The target is the lipoprotein LpqN from Mycobacteriaceae.

Target sequence: MPGSPTLTVGVPEGFSEATSHGEGVRLTGPAGMTAEITLTPTSRDARDDFERYSDDRVKKYPINSVSVLPGDLCGYSGQKLMGMVAEQPGKATDYADRIVHLWTNSGDFLAVVRLEAPGETPGFDEARSAMLADFGVTMPG

Starting binder sequence: SEELEAMVEAINEQALKANVGADTEYEILDTELIVEDGIAIFYHSVETDSGQKFVVRVVIDVSN

Predicted structure:
Amino acid sequence: MPGSPTLTVGVPEGFSEATSHGEGVRLTGPAGMTAEITLTPTSRDARDDFERYSDDRVKKYPINSVSVLPGDLCGYSGQKLMGMVAEQPGKATDYADRIVHLWTNSGDFLAVVRLEAPGETPGFDEARSAMLADFGVTMPG
Amino acid sequence: SEELEAMVEAINEQALKANVGADTEYEILDTELIVEDGIAIFYHSVETDSGQKFVVRVVIDVSN
């Protein structure tokens, strides 16, 4: 089947592409912030994908937090996740993710825009707002 | 212990700031706590100064 959907994601100020590959791109930002945008095939429905994603985000950390907010995009199911994870107190990583389940005639895809930064990183709130914002989706054909 | 309680309080404060934003004012409307086998789970219902309401779930595993 011809290609997957194409994502058009706004890049926050100061971020630039560090690496790219067939399923995604990683960006680096100021003050140790990192972002990743991926699009991967999935055979799970939206609820299963979202539950697995949020569990995988936090379950390996003895200290973690999460908030889940609505994140539907253009009629596709989606969520916004935000919180922090830590292996020990005082060494937290803050995170935010926008996740969207895309269905097409040739298969389903999970679109993920994720942001991470050390705890209390300046500029994280602004970067989070940009990364959680709606992004463009262009379907093949 | 006093040290554990202080640590738990600090972690919750850090988690709340991370979820609502470092410079965002908020009010905690309610907190539910479940403690089981050395794992503490807090559910904070919060409201930001812009009126946004949501839940912050904080997990602290102190079982070693």
């Amino acid at each position: 089947m011809p290609g997957s959907p194409t994502l058009t994601v706004g890049v926050p100020e100061g971020f630039s592409e560090a690496t790219s590959h067939g399923e995604g791109v990683r960006l680096t930002g100021p003050a140790g912030m990192t972002a990743e945008i991926t699009l991967t095939p999935t055979s799970r429905d939206a609820r299963d994908d979202f539950e697995r994603y949020s569990d995988d985000r936090v379950k390996k950390y003895p200290i973690n937090s999460v908030s889940v907010l609505p994140g539907d995009l253009c009629g596709y199911s989606g969520q916004k996740l935000m919180g922090m994870v830590a292996e020990q107190p005082g060494k937290a990583t803050d995170y935010a993710d926008r996740i969207v389940h895309l269905w097409t005639n040739s298969g389903d895809f999970l679109a993920v825009v994720r942001l991470e930064a050390p705890g209390e990183t300046p500029g994280f709130d602004e970067a989070r707002s940009a990364m959680l914002a709606d992004f463009g989706v262009t379907m093949p054909g | 212990s006093e040290e554990l309680e202080a640590m738990v309080e600090a972690i919750n404060e850090q988690a709340l700031k991370a979820n609502v934003g470092a410079d965002t004012e908020y009010e905690i409307l309610d907190t539910e706590l479940i403690v089981e086998d050395g794992i503490a789970i807090f559910y904070h219902s919060v409201e930001t100064d812009s009126g946004q309401k949501f839940v912050v779930r904080v997990v602290i595993d102190v079982s070693n």

All structures and outcomes here are computed rather than measured, with each effect judged by comparing predicted interfaces.

The first round makes V59T, in the binder's third strand, and the design ranks higher. Val59 packs against the target's Asn64 and pairs with it backbone to backbone, whereas threonine keeps only the pairing. No new contact explains the gain, though a polar side chain of similar shape may sit more comfortably beside asparagine. The mutation enters the baseline, the best design so far, on which each round builds.

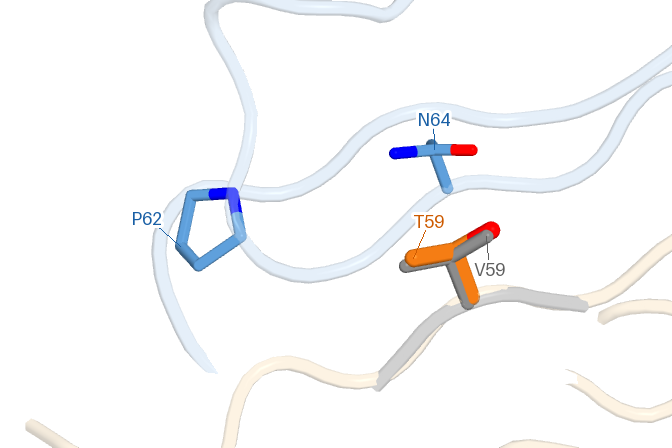
V59T is shown with the old side chain in gray, the new one in orange and the target's Pro62 and Asn64 in blue. Only one of the repeated predictions is pictured each time, with dashes for its possible hydrogen bonds; the text counts only contacts that most of the models share.

Q14H, in the binder's first helix, is computed to be unfavorable. Gln14 only grazes the target's Ala92, while histidine forms a hydrogen bond to the target's Asp94. That bond may not repay the cost of drawing these polar groups out of water, and Gln14 stays.

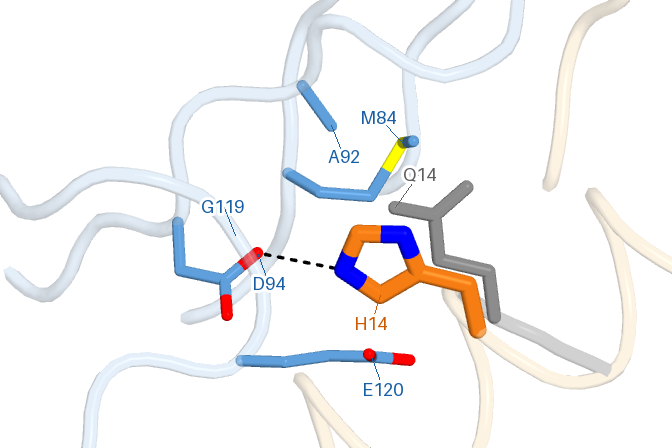
Q14H is shown with the target's Met84, Ala92 and Asp94.

One turn along the helix, A18L ranks far worse. Ala18 rests on the target's Met84, and leucine extends this packing to Gly83, Asp94 and Phe124. However, the binder's Ala15 loses Met84, and its Asn19 loses a hydrogen bond to the target's Ser65. The larger side chain probably keeps the helix from seating closely, so alanine is retained.

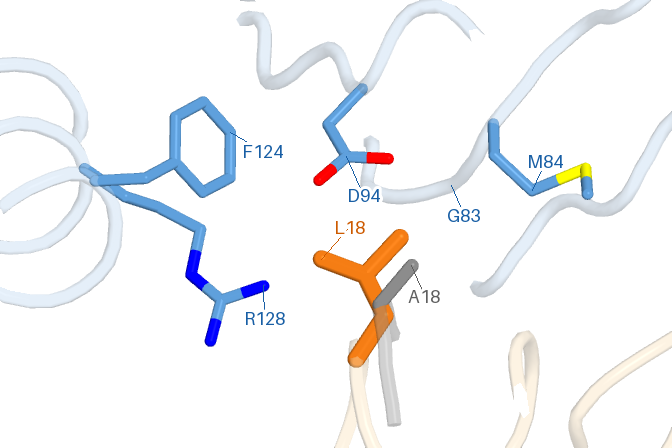
A18L is shown with the target's Gly83, Met84, Asp94, Phe124 and Arg128.

With D23K, in the loop after that helix, the design ranks better. Asp23 places a negative charge close to the target's Asp125. Lysine removes this like-charge pairing, forms a salt bridge with the target's Glu126 and adds a backbone hydrogen bond to Asp125. A positive charge appears to suit this acidic patch, and Lys23 joins the baseline.

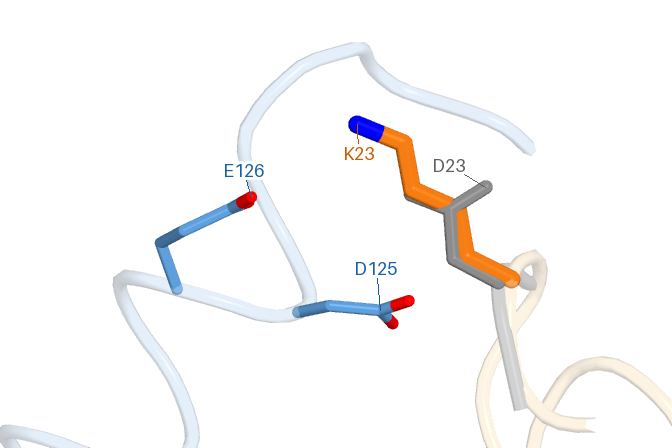
D23K is shown with the target's Asp125 and Glu126.

The next round tries V58A in the binder's third strand, and it ranks lower. Both side chains make only glancing contact with the target's Asn64 and Ser65. Elsewhere some contacts form, while the binder's Ala15 leaves the target's Met84. Alanine favors strands less than valine does, so the cost may lie in the binder's own structure. Val58 remains.

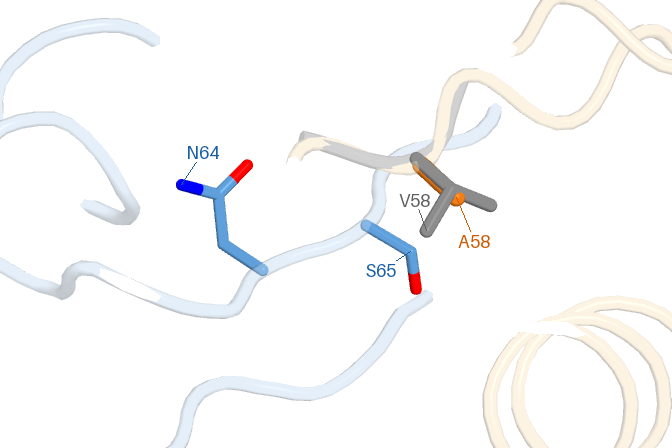
V58A is shown with the target's Asn64 and Ser65.

V20I, at the end of the binder's first helix, leaves the ranking about level. Val20 makes a backbone hydrogen bond to the target's Arg128, which Ile20 merely brushes, while the binder's Phe54 gains packing on the target's Met82. The extra carbon finds no partner, and the baseline is unchanged.

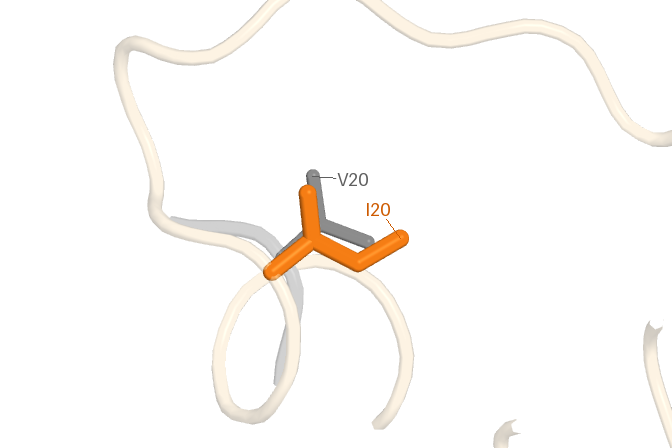
V20I is shown with no target residue near enough to be drawn.

At the neighboring position, N19F is computed to be strongly unfavorable. Asn19 hydrogen-bonds to the target's Ser65 and Ser67 and to the backbone of Met82. Phenylalanine trades these bonds for packing on Ser67, Leu69 and Met82, and the binder's Lys23 loses its hold on the acidic patch. The ring probably leaves polar groups unsatisfied and displaces the following loop. Asparagine is kept.

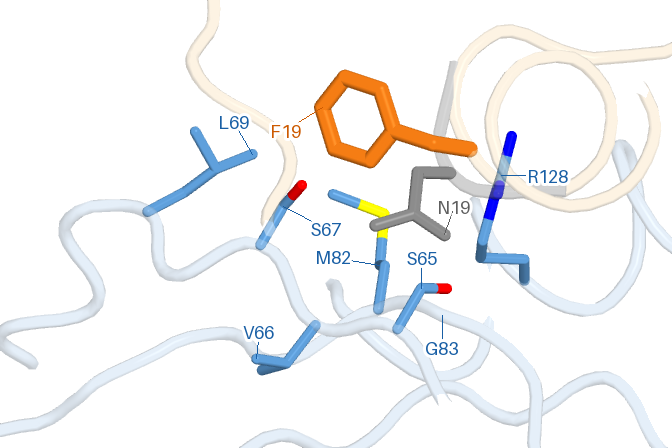
N19F is shown with the target's Ser65, Ser67, Leu69 and Met82.

R57Y, in the binder's third strand, ranks worse. Arg57 packs on the target's Val66 and pairs with its backbone. Tyrosine preserves the pairing and adds a backbone hydrogen bond to the target's Ser65, but the packing disappears. Arginine's flexible chain may lie across the valine more easily than a rigid ring can, and it stays in the baseline.

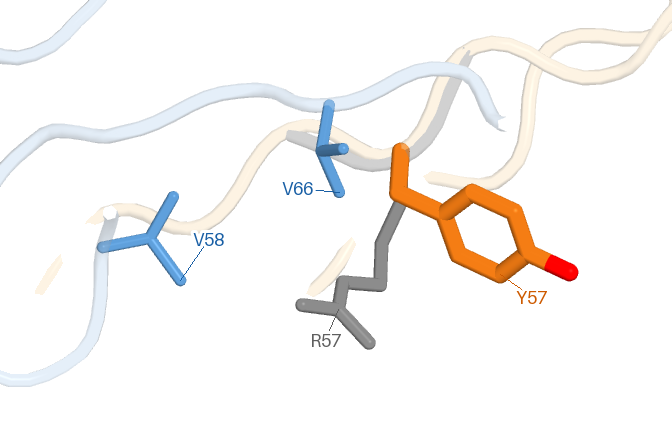
R57Y is shown with the target's Val58 and Val66.

Returning to the binder's Asn19, N19W ranks far lower. Tryptophan retains a hydrogen bond to the target's Ser67 and packs on Ser67, Leu69 and Met82, but gives up the bonds to Ser65 and the Met82 backbone. The binder's Val20 and Lys23 also lose their backbone bonds to the target. As with phenylalanine, the site seems too confined for a ring, and the mutation is dropped.

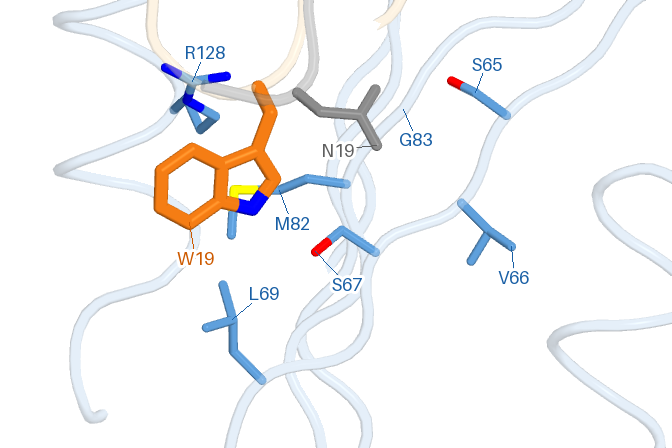
N19W is shown with the target's Ser65, Ser67, Leu69 and Met82.

The combination G21P/K23P/D61H is computed to be unfavorable. In the binder's loop, Pro21 packs on the target's Met82, whereas glycine only skims Asp125 and Arg128. Pro23 loses lysine's bonds to the target's Asp125 and Glu126, and the binder's Asn19 and Ala22 lose backbone bonds to Arg128 and Asp125. In the strand, His61 contacts the target's Pro62 just as aspartate does. The stiffened, less positive loop is a plausible cause, but the mutations are not tested separately, and none is kept.

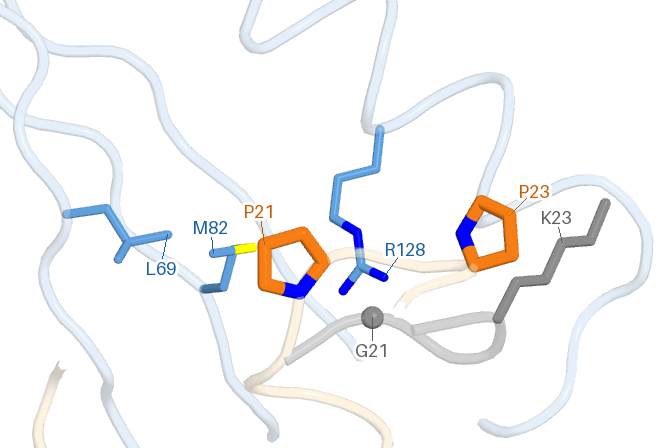
G21P and K23P are shown, with the old binder laid onto the new pose, near the target's Leu69, Met82 and Arg128.

Q14E/A40L/F54M, spanning the binder's first helix and its second and third strands, ranks higher. Glu14, like glutamine, only grazes the target's Gly90 and Ala92, and position 40 has no lasting target contact with either residue. Met54 touches the target's Ser67 and Leu69 more lightly than phenylalanine does, while the binder's Gln52 now packs on Leu69 and its Ile11 on the target's Pro89. The interface may settle slightly differently, but no single mutation can be credited. All three pass into the baseline.

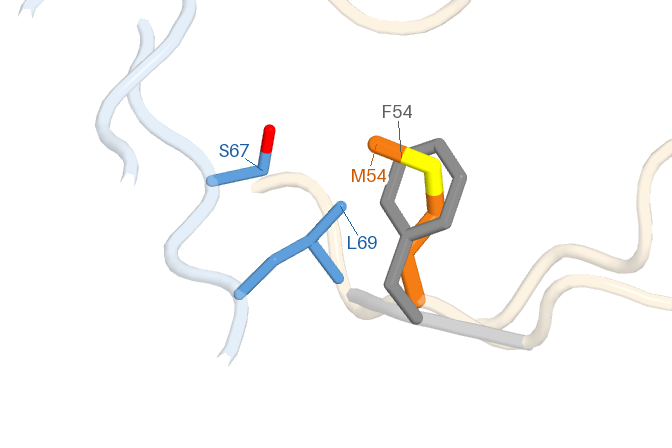
F54M is shown with the target's Ser67 and Leu69.

Against this baseline, E14Q/N19Q/K23F ranks much worse. The binder's Gln14 now packs on the target's Met84. Gln19 keeps asparagine's hydrogen bond to the target's Ser65 and gains one to the Met82 backbone, but packs on Ser67 instead of bonding to it. Phe23 forfeits lysine's contacts with the target's Asp125 and Glu126. Either the longer amide or the lost charge could be responsible, and the whole set is discarded.

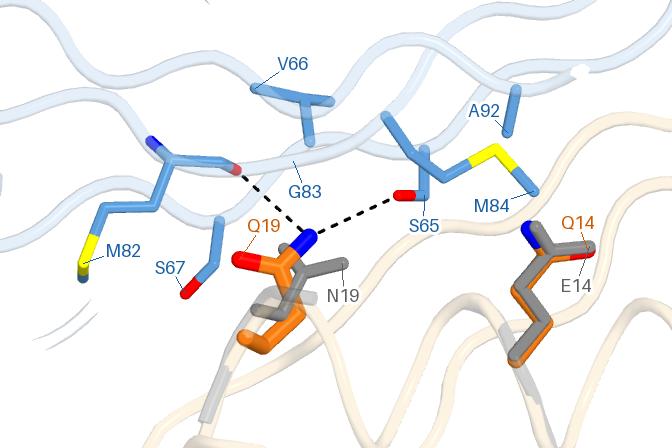
N19Q and E14Q are shown with the target's Ser65, Ser67, Met82, Met84 and Ala92.

M7L, early in the binder's first helix, is computed to be roughly neutral. Leucine packs on the target's Pro89 as methionine does, suggesting that either nonpolar side chain can cover the proline ring. Met7 is left in place.

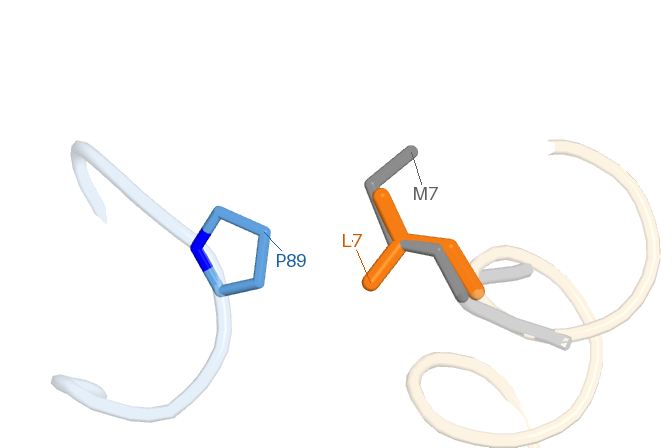
M7L is shown with the target's Pro89.

In the binder's third strand, V58P ranks lower. Val58 packs on the target's Ser65 in the current baseline, but proline scarcely reaches it, and the binder's Ala15 again loses the target's Met84. Proline lacks a backbone NH and fits poorly in strands, so, like alanine, it may support the local structure less well. Valine stays.

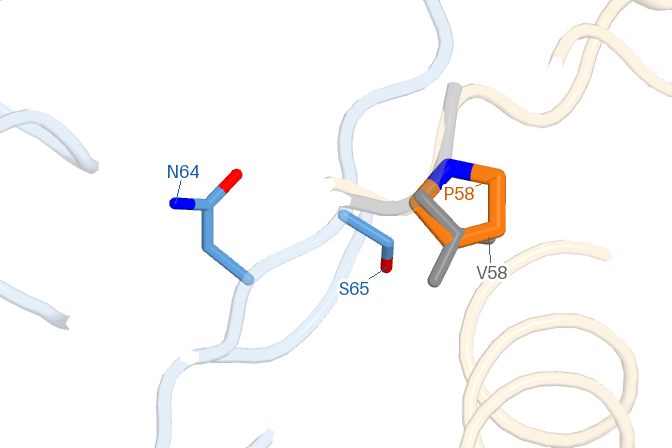
V58P is shown with the target's Asn64 and Ser65.

At the same position, V58T ranks about equally with the baseline. Threonine preserves valine's packing on the target's Ser65. Both branch at the beta carbon, unlike alanine and proline, which suggests that shape and strand preference matter more here than hydrophobicity. With nothing gained, Val58 is retained.

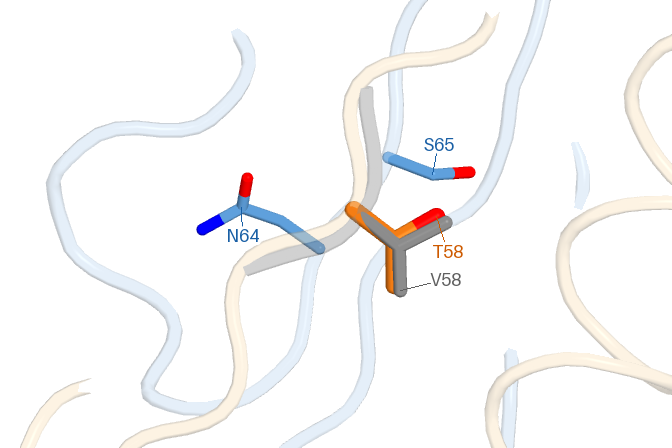
V58T is shown with the target's Asn64 and Ser65.

V55A, earlier in that strand, makes little difference to the ranking. Val55 lightly touches the target's Val66 and Ser67, while Ala55 makes a backbone hydrogen bond to Ser67. The valine side chain seems to contribute little to the interface, and the baseline stands.

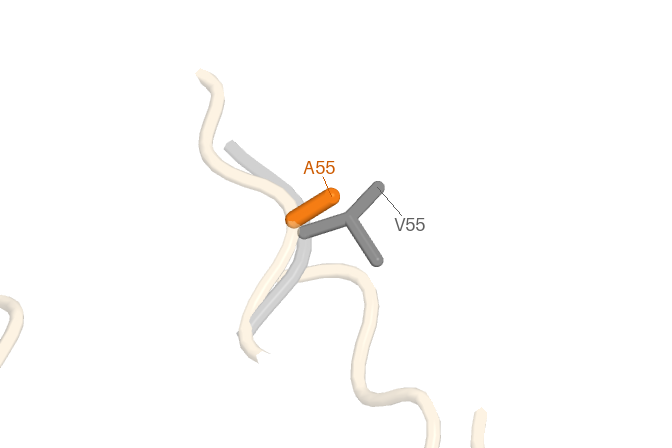
V55A is shown with no target residue close enough to be drawn.

G21K, in the binder's loop, is computed to be markedly unfavorable. Like glycine, lysine only skims the target's Asp125 and Arg128, and it also brushes Ser129. Meanwhile, the binder's Asn19 and Lys23 lose their backbone bonds to Arg128 and Asp125, respectively. Glycine may allow a turn that other residues adopt poorly, which would also fit the earlier design containing Pro21. Gly21 is kept.

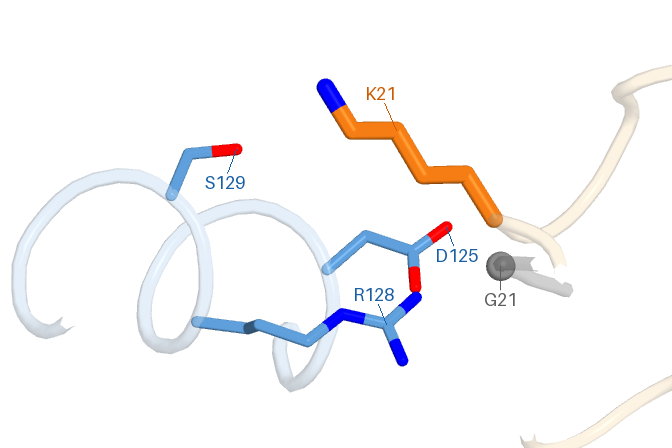
G21K is shown with the target's Asp125, Arg128 and Ser129.

The best design overall carries Q14E/D23K/A40L/F54M/V59T. It ranks far better than the starting binder, and its interface is predicted with confidence.

Final binder sequence: SEELEAMVEAINEEALKANVGAKTEYEILDTELIVEDGILIFYHSVETDSGQKMVVRVTIDVSN

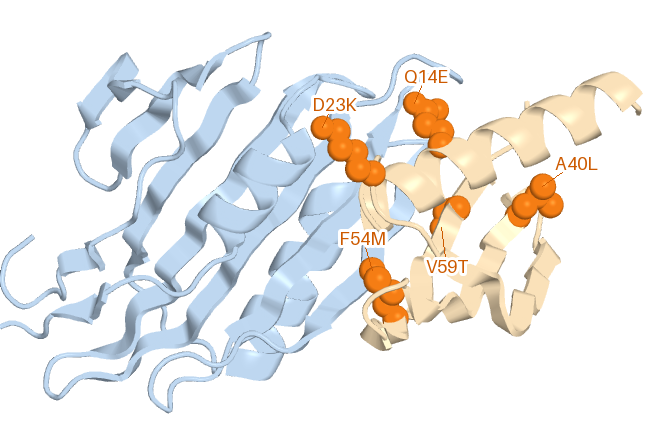
The final complex is shown with the target in pale blue, the binder in pale orange and the side chains that differ from the start as orange spheres.

For LpqN, the predictions favor a binder that pairs a strand with the target's backbone and seats a helix alongside. Binder positions 57, 59 and 61 pair with the target's Val66, Asn64 and Pro62. Arginine is preferred to tyrosine at 57 and threonine to valine at 59, while position 58 does best with beta-branched valine or threonine. Along the helix, nonpolar residues at 7 and 11 cover the target's Pro89 and Ile63, and alanines at 15 and 18 lie against Met84. Position 19 favors asparagine, a compact amide that bonds to the target's Ser65 and Ser67. The loop favors glycine at 21 and lysine at 23, facing the target's Asp125 and Glu126.

The same predictions argue against histidine at binder position 14, bulk at 18, aromatic rings at 19, lysine at 21, a negative charge at 23, and alanine or proline at 58. At the helix end in particular, added packing does not appear to compensate for disturbing the surrounding hydrogen bonds.